# Designing a minibinder against Capnocytophaga structural protein P5

The target is structural protein P5 from Capnocytophaga.

Target sequence: MDFRNTPYTRGIRNNNPGNLEKRDTPWQGKVPHSQNTDSRFEQFDSIENGLRALMINIHTKVTRDKLDTLAKIISVWAPPSENNTQGYIARVSKALGISPTASLTADSFTKDFYITIARAIAQIECYPDHTRIPESSYQAAYDMIPLTKKALKKK

Starting binder: MRYDSKKLPPEGRREFKRANDRKIYLLLQIIEAEDGDAGLSEEERERRLAELLRELRAVRREFRRLDRKYLGDQ

Predicted complex (target, then binder):
């Protein structure tokens, strides 16, 4: 799905529901900066590619950058005012069944984890238009994640 | 490599932080009202949500003003 040229919230219009800042990262489906007129944020050619970039960005925060708890991750998108941010952390913790301070690793990156955390961040960044993203878009983004970035746990 | 919000002057950082804190506060109030946790009647909930959405639009106008002031965005 492509939300460019819609009247929706900035993150939705950019197909960038995580509001990822402009960098030199060669994201799949990234609109070149010469064509992207947003002053701060990347633009993607589909919401699925923007969701994929968000999911991979979160994986990198945990496995490389030592932002390895839900509390740390959510605080990137909802910087602390103590009471406000704690509410979002608690909601995500409950939805995942994971303590806000439990150590996350590469093994934490199940399908449910990816989709739940991406949905929470899209709500923070894109309310109310985060609801325009169908469940199939989250699924498609997850399916495009490289196997090496997915938890290997089996039943 | 292009834009980096951390390079804003201290005043700009404070203004963006205040606007973001207000946005998150409003979102949490909206969620509480939608979930029914506030103990409101359906009519009162609808009035509360309408009020919160007006304030969220005002915060979004403030973000656009800050973008123009510090970043040159329209």
């Amino acid at each position: 799905m492509d939300f460019r040229n819609t009247p929706y919230t900035r993150g939705i219009r950019n197909n960038n529901p995580g509001n990822l800042e402009k960098r030199d990262t060669p994201w799949q489906g990234k609109v070149p900066h010469s064509q992207n007129t947003d002053s701060r944020f990347e633009q993607f050619d589909s919401i699925e590619n923007g969701l994929r970039a968000l999911m991979i960005n979160i994986h990198t925060k945990v496995t490389r950058d030592k932002l390895d708890t839900l509390a740390k991750i959510i605080s990137v998108w909802a910087p602390p005012s103590e009471n406000n941010t704690q509410g979002y952390i608690a909601r995500v913790s409950k939805a995942l069944g994971i303590s806000p301070t439990a150590s996350l690793t590469a093994d934490s990156f199940t399908k449910d984890f990816y989709i739940t955390i991406a949905r929470a961040i899209a709500q923070i960044e894109c309310y109310p238009d985060h609801t325009r993203i169908p469940e199939s878009s989250y699924q498609a983004a997850y399916d495009m994640i490289p196997l090496t970035k997915k938890a290997l746990k089996k039943k | 490599m292009r834009y980096d919000s951390k390079k804003l002057p201290p005043e700009g950082r404070r203004e963006f932080k205040r606007a973001n804190d207000r946005k998150i506060y409003l979102l949490l109030q909206i969620i509480e009202a939608e979930d029914g946790d506030a103990g409101l009647s359906e009519e009162e909930r609808e009035r509360r949500l309408a009020e919160l959405l007006r304030e969220l639009r005002a915060v979004r106008r403030e973000f656009r003003r800050l973008d123009r002031k510090y970043l040159g965005d329209q």

Nothing here has been measured: every structure and every effect on binding is a model's prediction.

## The first helix and the neighbouring loop

We begin with Ile24His + Tyr25His. The binder's Ile24 rests against target Ala78, Asn84 and Tyr88, and its Tyr25 against target Asn84. This candidate ranks about the same, so we keep the parent. His24 lies against target Ala78 and Pro79, while His25 hardly reaches Asn84. Apparently this region can accommodate a pair of moderately polar rings.

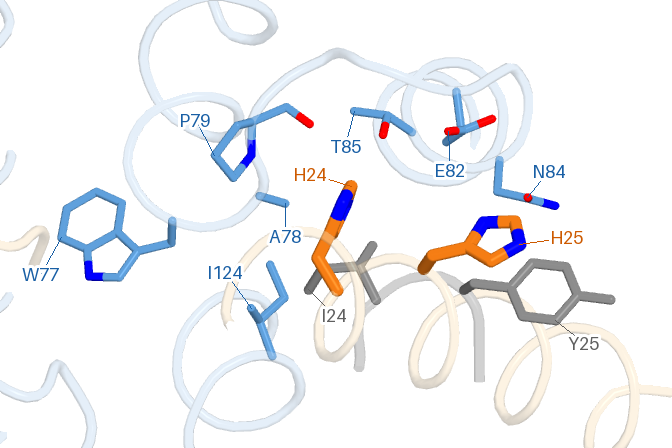
Ile24His + Tyr25His near target Ala78, Pro79 and Asn84, with old side chains gray, new ones orange and target residues blue. These views use one predicted model apiece and draw its polar contacts as dashes; some don't hold up in repeat predictions, and the text doesn't count them.

Next comes Leu28Arg + Asp67Val. Leu28 sits on target Asn84, Gly87 and Tyr88; Asp67, on the second helix, forms a salt bridge with target Arg10. Predicted affinity decreases sharply, and the parent stays. The model cannot place this binder reliably. A long, charged arginine may fit poorly on leucine's shallow patch, and valine cannot form a salt bridge, so either could be responsible.

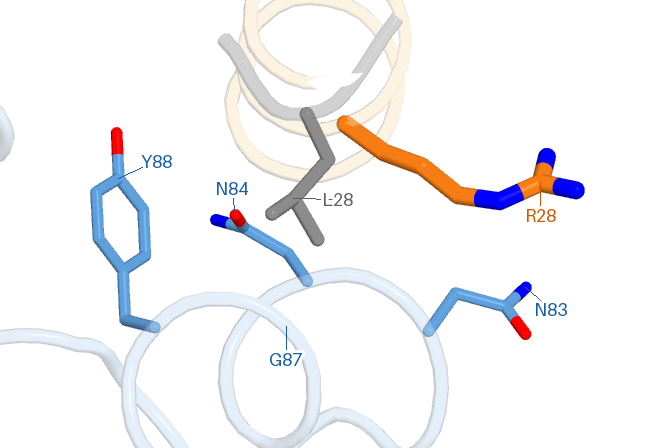
Leu28Arg beside target Asn84, Gly87 and Tyr88.

Now consider Lys23Arg + Asp35Glu. Lys23 only brushes target Ile124 and Glu125, and Asp35 pairs with target Arg91. The candidate ranks better and becomes the parent. Arg23 hydrogen-bonds to the backbone of target Ile124 and forms a salt bridge with Glu125, while Glu35 reaches both Arg91 and Lys94. Each mutation keeps its charge and extends its reach, which plausibly outweighs some contacts lost elsewhere.

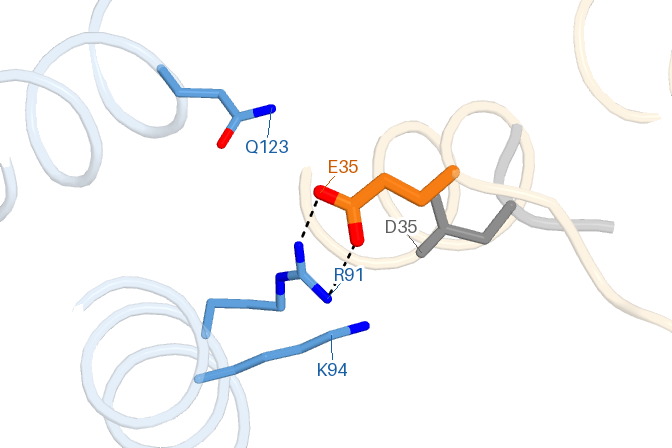
Asp35Glu with target Arg91, Lys94 and Gln123.

In Arg2Gln + Lys17Arg, the outgoing Arg2 lies against target Glu21, and Lys17 grazes target Ser81. The pair is predicted to improve binding, and we carry both forward. Gln2 has no stable partner here, but Arg17 rests on target Pro79, and the binder's Asn20 gains a hydrogen bond to the backbone of target Trp77. The benefit may come from a better seating along this target loop.

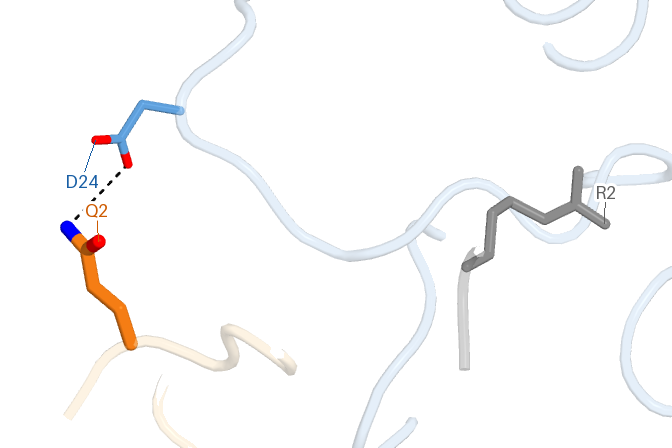
Arg2Gln near target Asp24, with the old binder laid onto the new pose.

Asn20Arg + Ile24Phe changes that hydrogen-bonding asparagine, along with the isoleucine on target Ala78, Asn84 and Tyr88. The modelled interface deteriorates badly, so neither is kept. Arg20 lies against target Glu82, without the Trp77 bond, and Phe24 touches target Asn84, Gly87, Tyr88 and Ile124. The whole binder shifts, and its Asp21 loses hydrogen bonds to target Ser81 and Asn84. The larger side chains probably push the helix out of position.

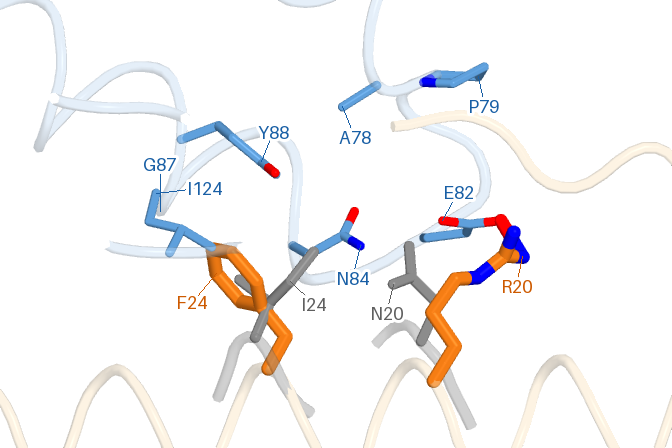
Ile24Phe + Asn20Arg among target Ala78, Glu82, Asn84, Tyr88 and Ile124.

## The faces around target Tyr127, Arg40 and Arg91

Ile30Gln + Leu71Gln involves separate sites: Ile30 touches target Tyr127, and Leu71 touches target Ser39 and Arg40. This candidate ranks far worse and is set aside. No dependable pose emerges. Both mutations put a polar amide in place of a nonpolar contact, a likely cost that we cannot divide between them.

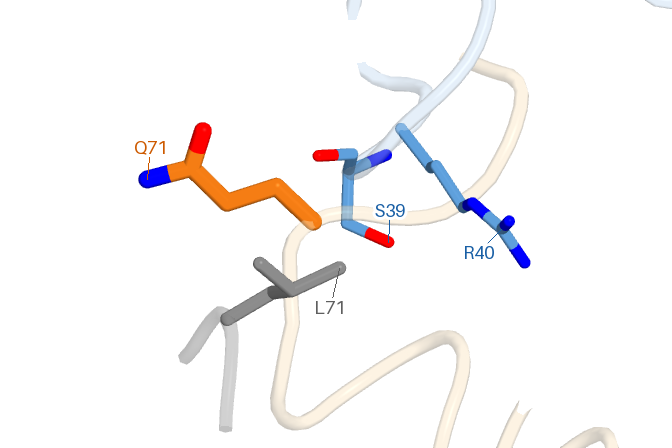
Leu71Gln near target Ser39 and Arg40, with the variant laid onto the parent's pose.

With Ile24Glu + Asp67Ser, we return to the isoleucine over target Ala78, Asn84 and Tyr88 and the aspartate paired with target Arg10. These mutations are expected to hurt greatly, and the parent stands. Again the binder's placement is uncertain. Position 24 accepted histidine, but burying a carboxylate could cost much more. Serine, like valine earlier, also removes the charge facing target Arg10.

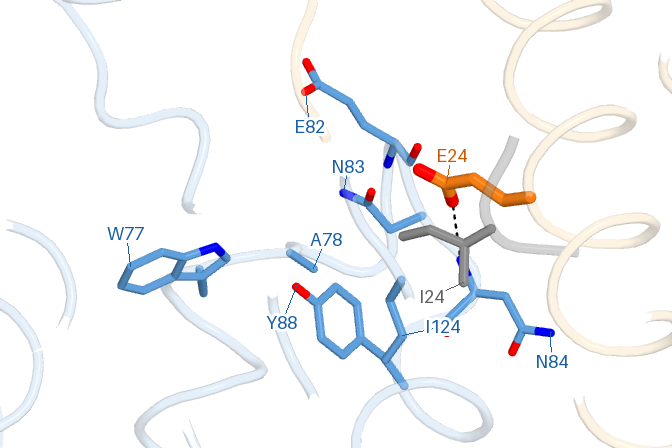
Ile24Glu near target Ala78, Glu82, Asn84 and Tyr88.

Take Asp21Ser + Ile31His. Asp21 hydrogen-bonds to target Ser81 and Asn84, and Ile31 leans on target Arg91 and Gln123. Predicted affinity increases, giving us a new parent. Ser21 retains the bonds to Asn84. His31 keeps isoleucine's partners while adding hydrogen bonds to Arg91 and the Gln123 backbone. A ring that can both pack and bond seems suited to this polar spot, though serine may share the credit.

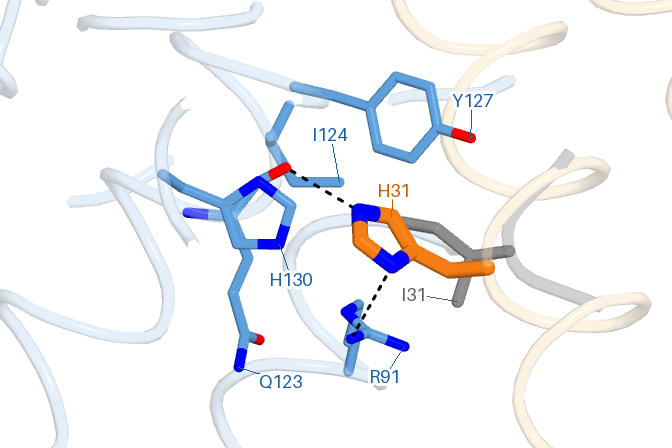
Ile31His among target Arg91, Gln123 and Tyr127.

## The second helix and the N-terminus

Leu53Met + Arg60Gly concerns target Tyr127, which touches the binder's Leu53 and hydrogen-bonds through its backbone to Arg60. The pair is predicted to impair binding, and we drop it. Met53 still contacts the tyrosine, but Gly60 has no partner, and the binder's Leu56 loses its hold on Tyr127. The missing hydrogen bond is a likely cause; glycine also tends to destabilize helices.

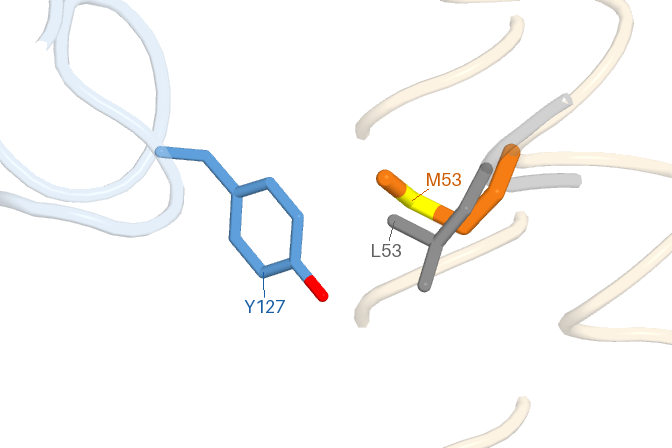
Leu53Met beside target Tyr127.

Leu53Val + Phe63Asp replaces the same leucine on target Tyr127, plus a phenylalanine that skims target Arg40. Predicted affinity is essentially unchanged, and the parent remains. Val53 scarcely reaches the tyrosine, and Asp63 forms no salt bridge with the arginine. Close packing at position 53 therefore looks dispensable.

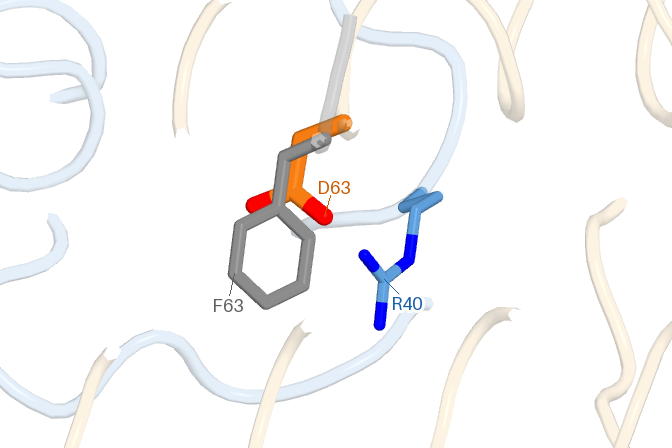
Phe63Asp near target Arg40.

We move to Met1Arg + Glu34Lys. Met1 lies on target Phe41, and its backbone bonds to target Trp77 and Glu125. Glu34 both packs against and hydrogen-bonds to target Tyr127. The candidate ranks much worse and is discarded. With no trustworthy pose, we can only infer why: arginine puts a charge at a nonpolar contact, while lysine cannot accept a hydrogen bond as glutamate does.

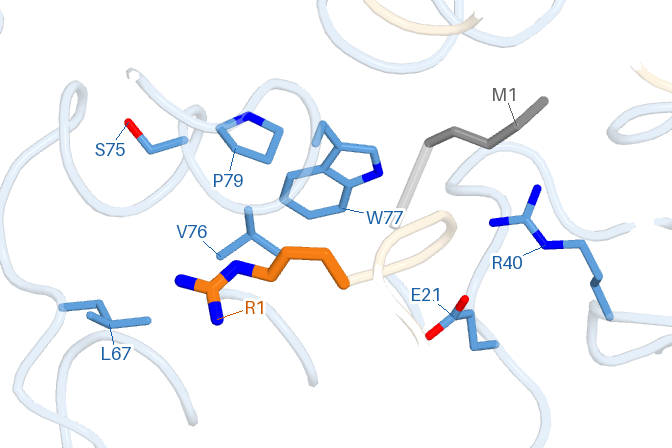
Met1Arg near target Glu21, Arg40, Val76 and Trp77, with the variant laid onto the parent's pose.

Leu53Lys + Arg60Gln revisits the leucine touching target Tyr127 and the arginine bonded to its backbone. The modelled interface deteriorates, so we stay with the parent. Lys53 barely meets the tyrosine, and Gln60 finds no steady partner. Since weak contact at 53 was tolerated with valine, and glutamine suits a helix, suspicion falls on losing arginine's long-reaching hydrogen bond.

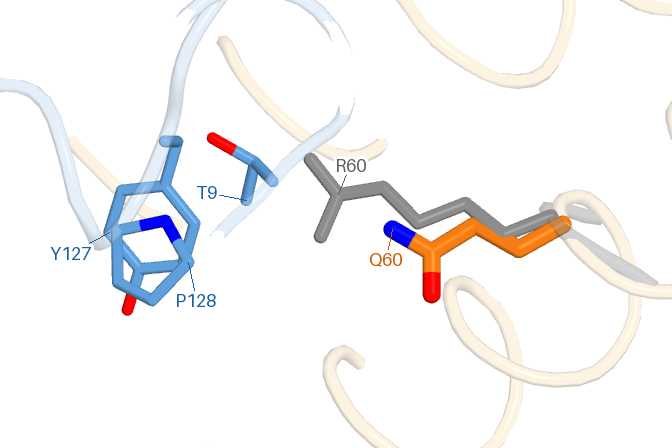
Arg60Gln near target Thr9, Tyr127 and Pro128.

## Along the first helix and its flanks

In Ile30Phe + His31Gln, Ile30 starts against target Tyr127, and His31 starts bonded to target Arg91 and Gln123. Predicted affinity decreases steeply, and neither mutation is retained. The model settles on no convincing pose. Phenylalanine may crowd the tyrosine, and flexible glutamine may be a poor substitute for histidine's ring. Both replacements of Ile30 have now accompanied large predicted losses, though always with another mutation.

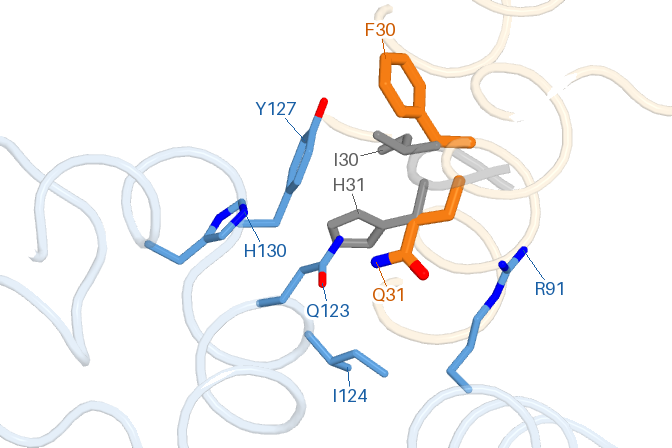
His31Gln + Ile30Phe near target Arg91, Gln123 and Tyr127.

Leu27Val + Glu32Asp shortens a leucine touching target Ile124 and Tyr127, and a glutamate with no regular target partner. The mutations are expected to help, and both enter the parent. Val27 keeps leucine's partners, and Asp32 just grazes target Arg91. The binder's Ile24 now reaches target Ile124 and its Leu28 reaches target Arg91, although His31 loses its bond to that arginine. Perhaps the smaller valine lets the helix settle closer.

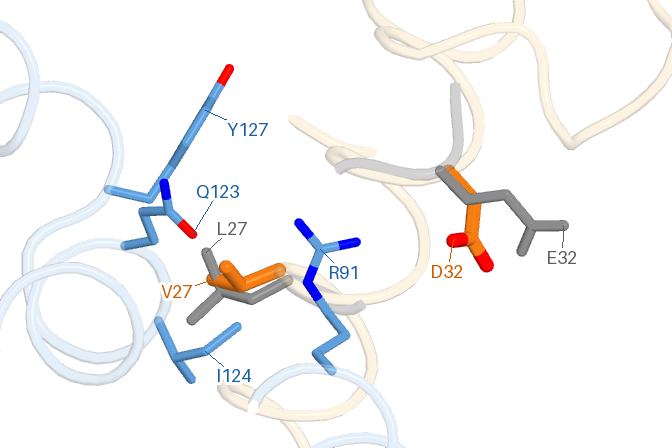
Leu27Val + Glu32Asp with target Arg91, Gln123, Ile124 and Tyr127.

Then we have Gln2Tyr + Leu56Phe. In this parent, Gln2 touches target Glu21 and Val76, and Leu56 touches target Tyr127. The candidate ranks worse and goes no further. Tyr2 moves to target Pro79. Phe56 still meets Tyr127, but the binder's Glu34 stops packing there and Arg60 loses its backbone hydrogen bond. The bulkier ring may be disturbing its neighbours.

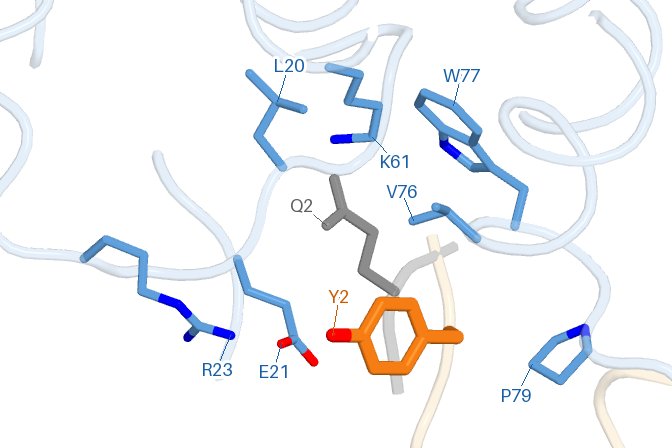
Gln2Tyr near target Glu21, Val76, Trp77 and Pro79.

Arg23Tyr + Glu35Trp replaces the salt-bridge partners of target Glu125 and Arg91; Arg23 also bonds to the backbone of target Ile124. This is predicted to impair binding, so the parent is unchanged. Tyr23 hydrogen-bonds to the backbone at target Ile124 and Glu125, while Trp35 makes no lasting contact. Both salt bridges are gone, and the aromatic rings apparently cannot compensate.

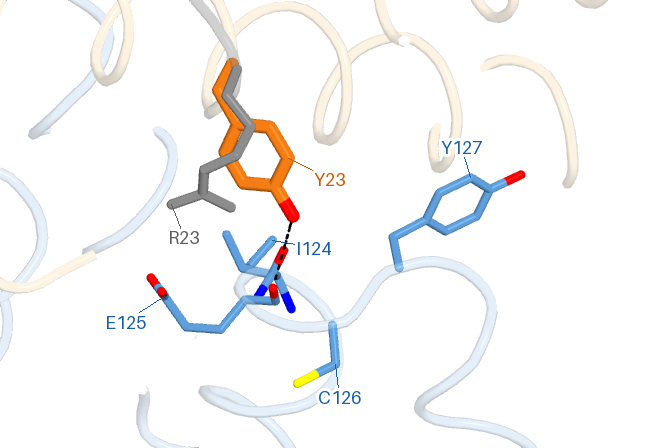
Arg23Tyr beside target Ile124, Glu125 and Tyr127.

Asp4His + Tyr25Leu alters lightly engaged residues: Asp4 brushes target Glu21 and Arg23, and Tyr25 now only skims target Asn84. The modelled interface holds about level, and we keep the parent. His4 gains a hydrogen bond to the backbone of target Lys22, while Leu25 remains marginal. The contacts do not explain why that new bond brings no gain.

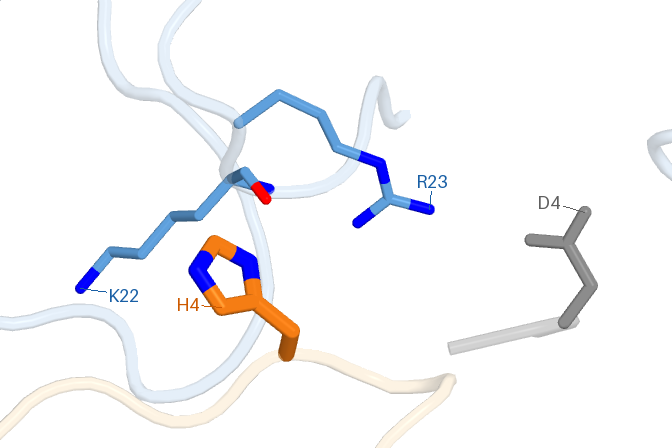
Asp4His near target Lys22 and Arg23, with the old binder laid onto the new pose.

## The complex as a whole

The best design is the Leu27Val + Glu32Asp candidate, which also inherits Lys23Arg + Asp35Glu, Arg2Gln + Lys17Arg and Asp21Ser + Ile31His. It ranks far better than the starting binder, and its interface is predicted with confidence.

Final binder: MQYDSKKLPPEGRREFRRANSRRIYLVLQIHDAEEGDAGLSEEERERRLAELLRELRAVRREFRRLDRKYLGDQ

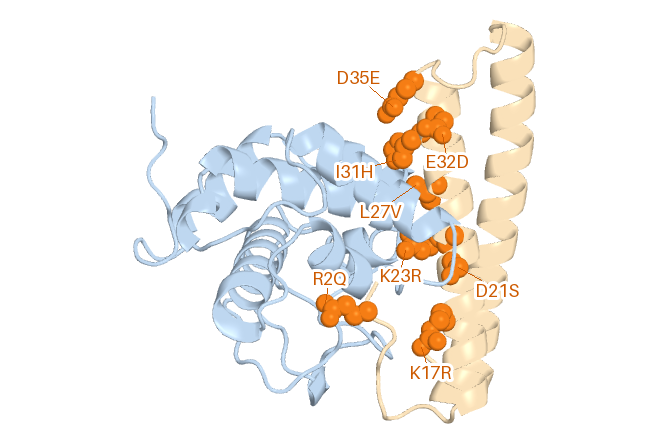
The final complex, with the target pale blue, the binder pale orange and side chains that differ from the start as orange spheres.

So what does this target want? Because the mutations came in pairs, preferences at single positions remain inferences.

At the centre, the predictions favor medium or small aliphatic side chains: the binder's Ile24, Val27 and Leu28 cover the surface around target Tyr88 and Ile124. Beside them, target Tyr127 is cradled by the binder's Val27, Ile30 and Leu56, with hydrogen bonds from Glu34 and, to its backbone, Arg60.

Around that core, they favor polar groups with matching charge and reach. The binder's Arg23 pairs with target Glu125, Glu35 with target Arg91, and Asp67 with target Arg10. The binder's Asn20, Ser21 and His31 hydrogen-bond at target Trp77, Asn84 and Gln123, respectively, while Met1 and Leu71 supply nonpolar contacts near target Phe41 and Arg40.

Binder positions 4, 25, 53 and 63 look more forgiving. Elsewhere, the predictions argue against placing charges on the nonpolar contacts at 1, 24 and 28, crowding 24, 30 or 56 with phenylalanine, and giving up the salt bridges or the hydrogen bonds around target Tyr127.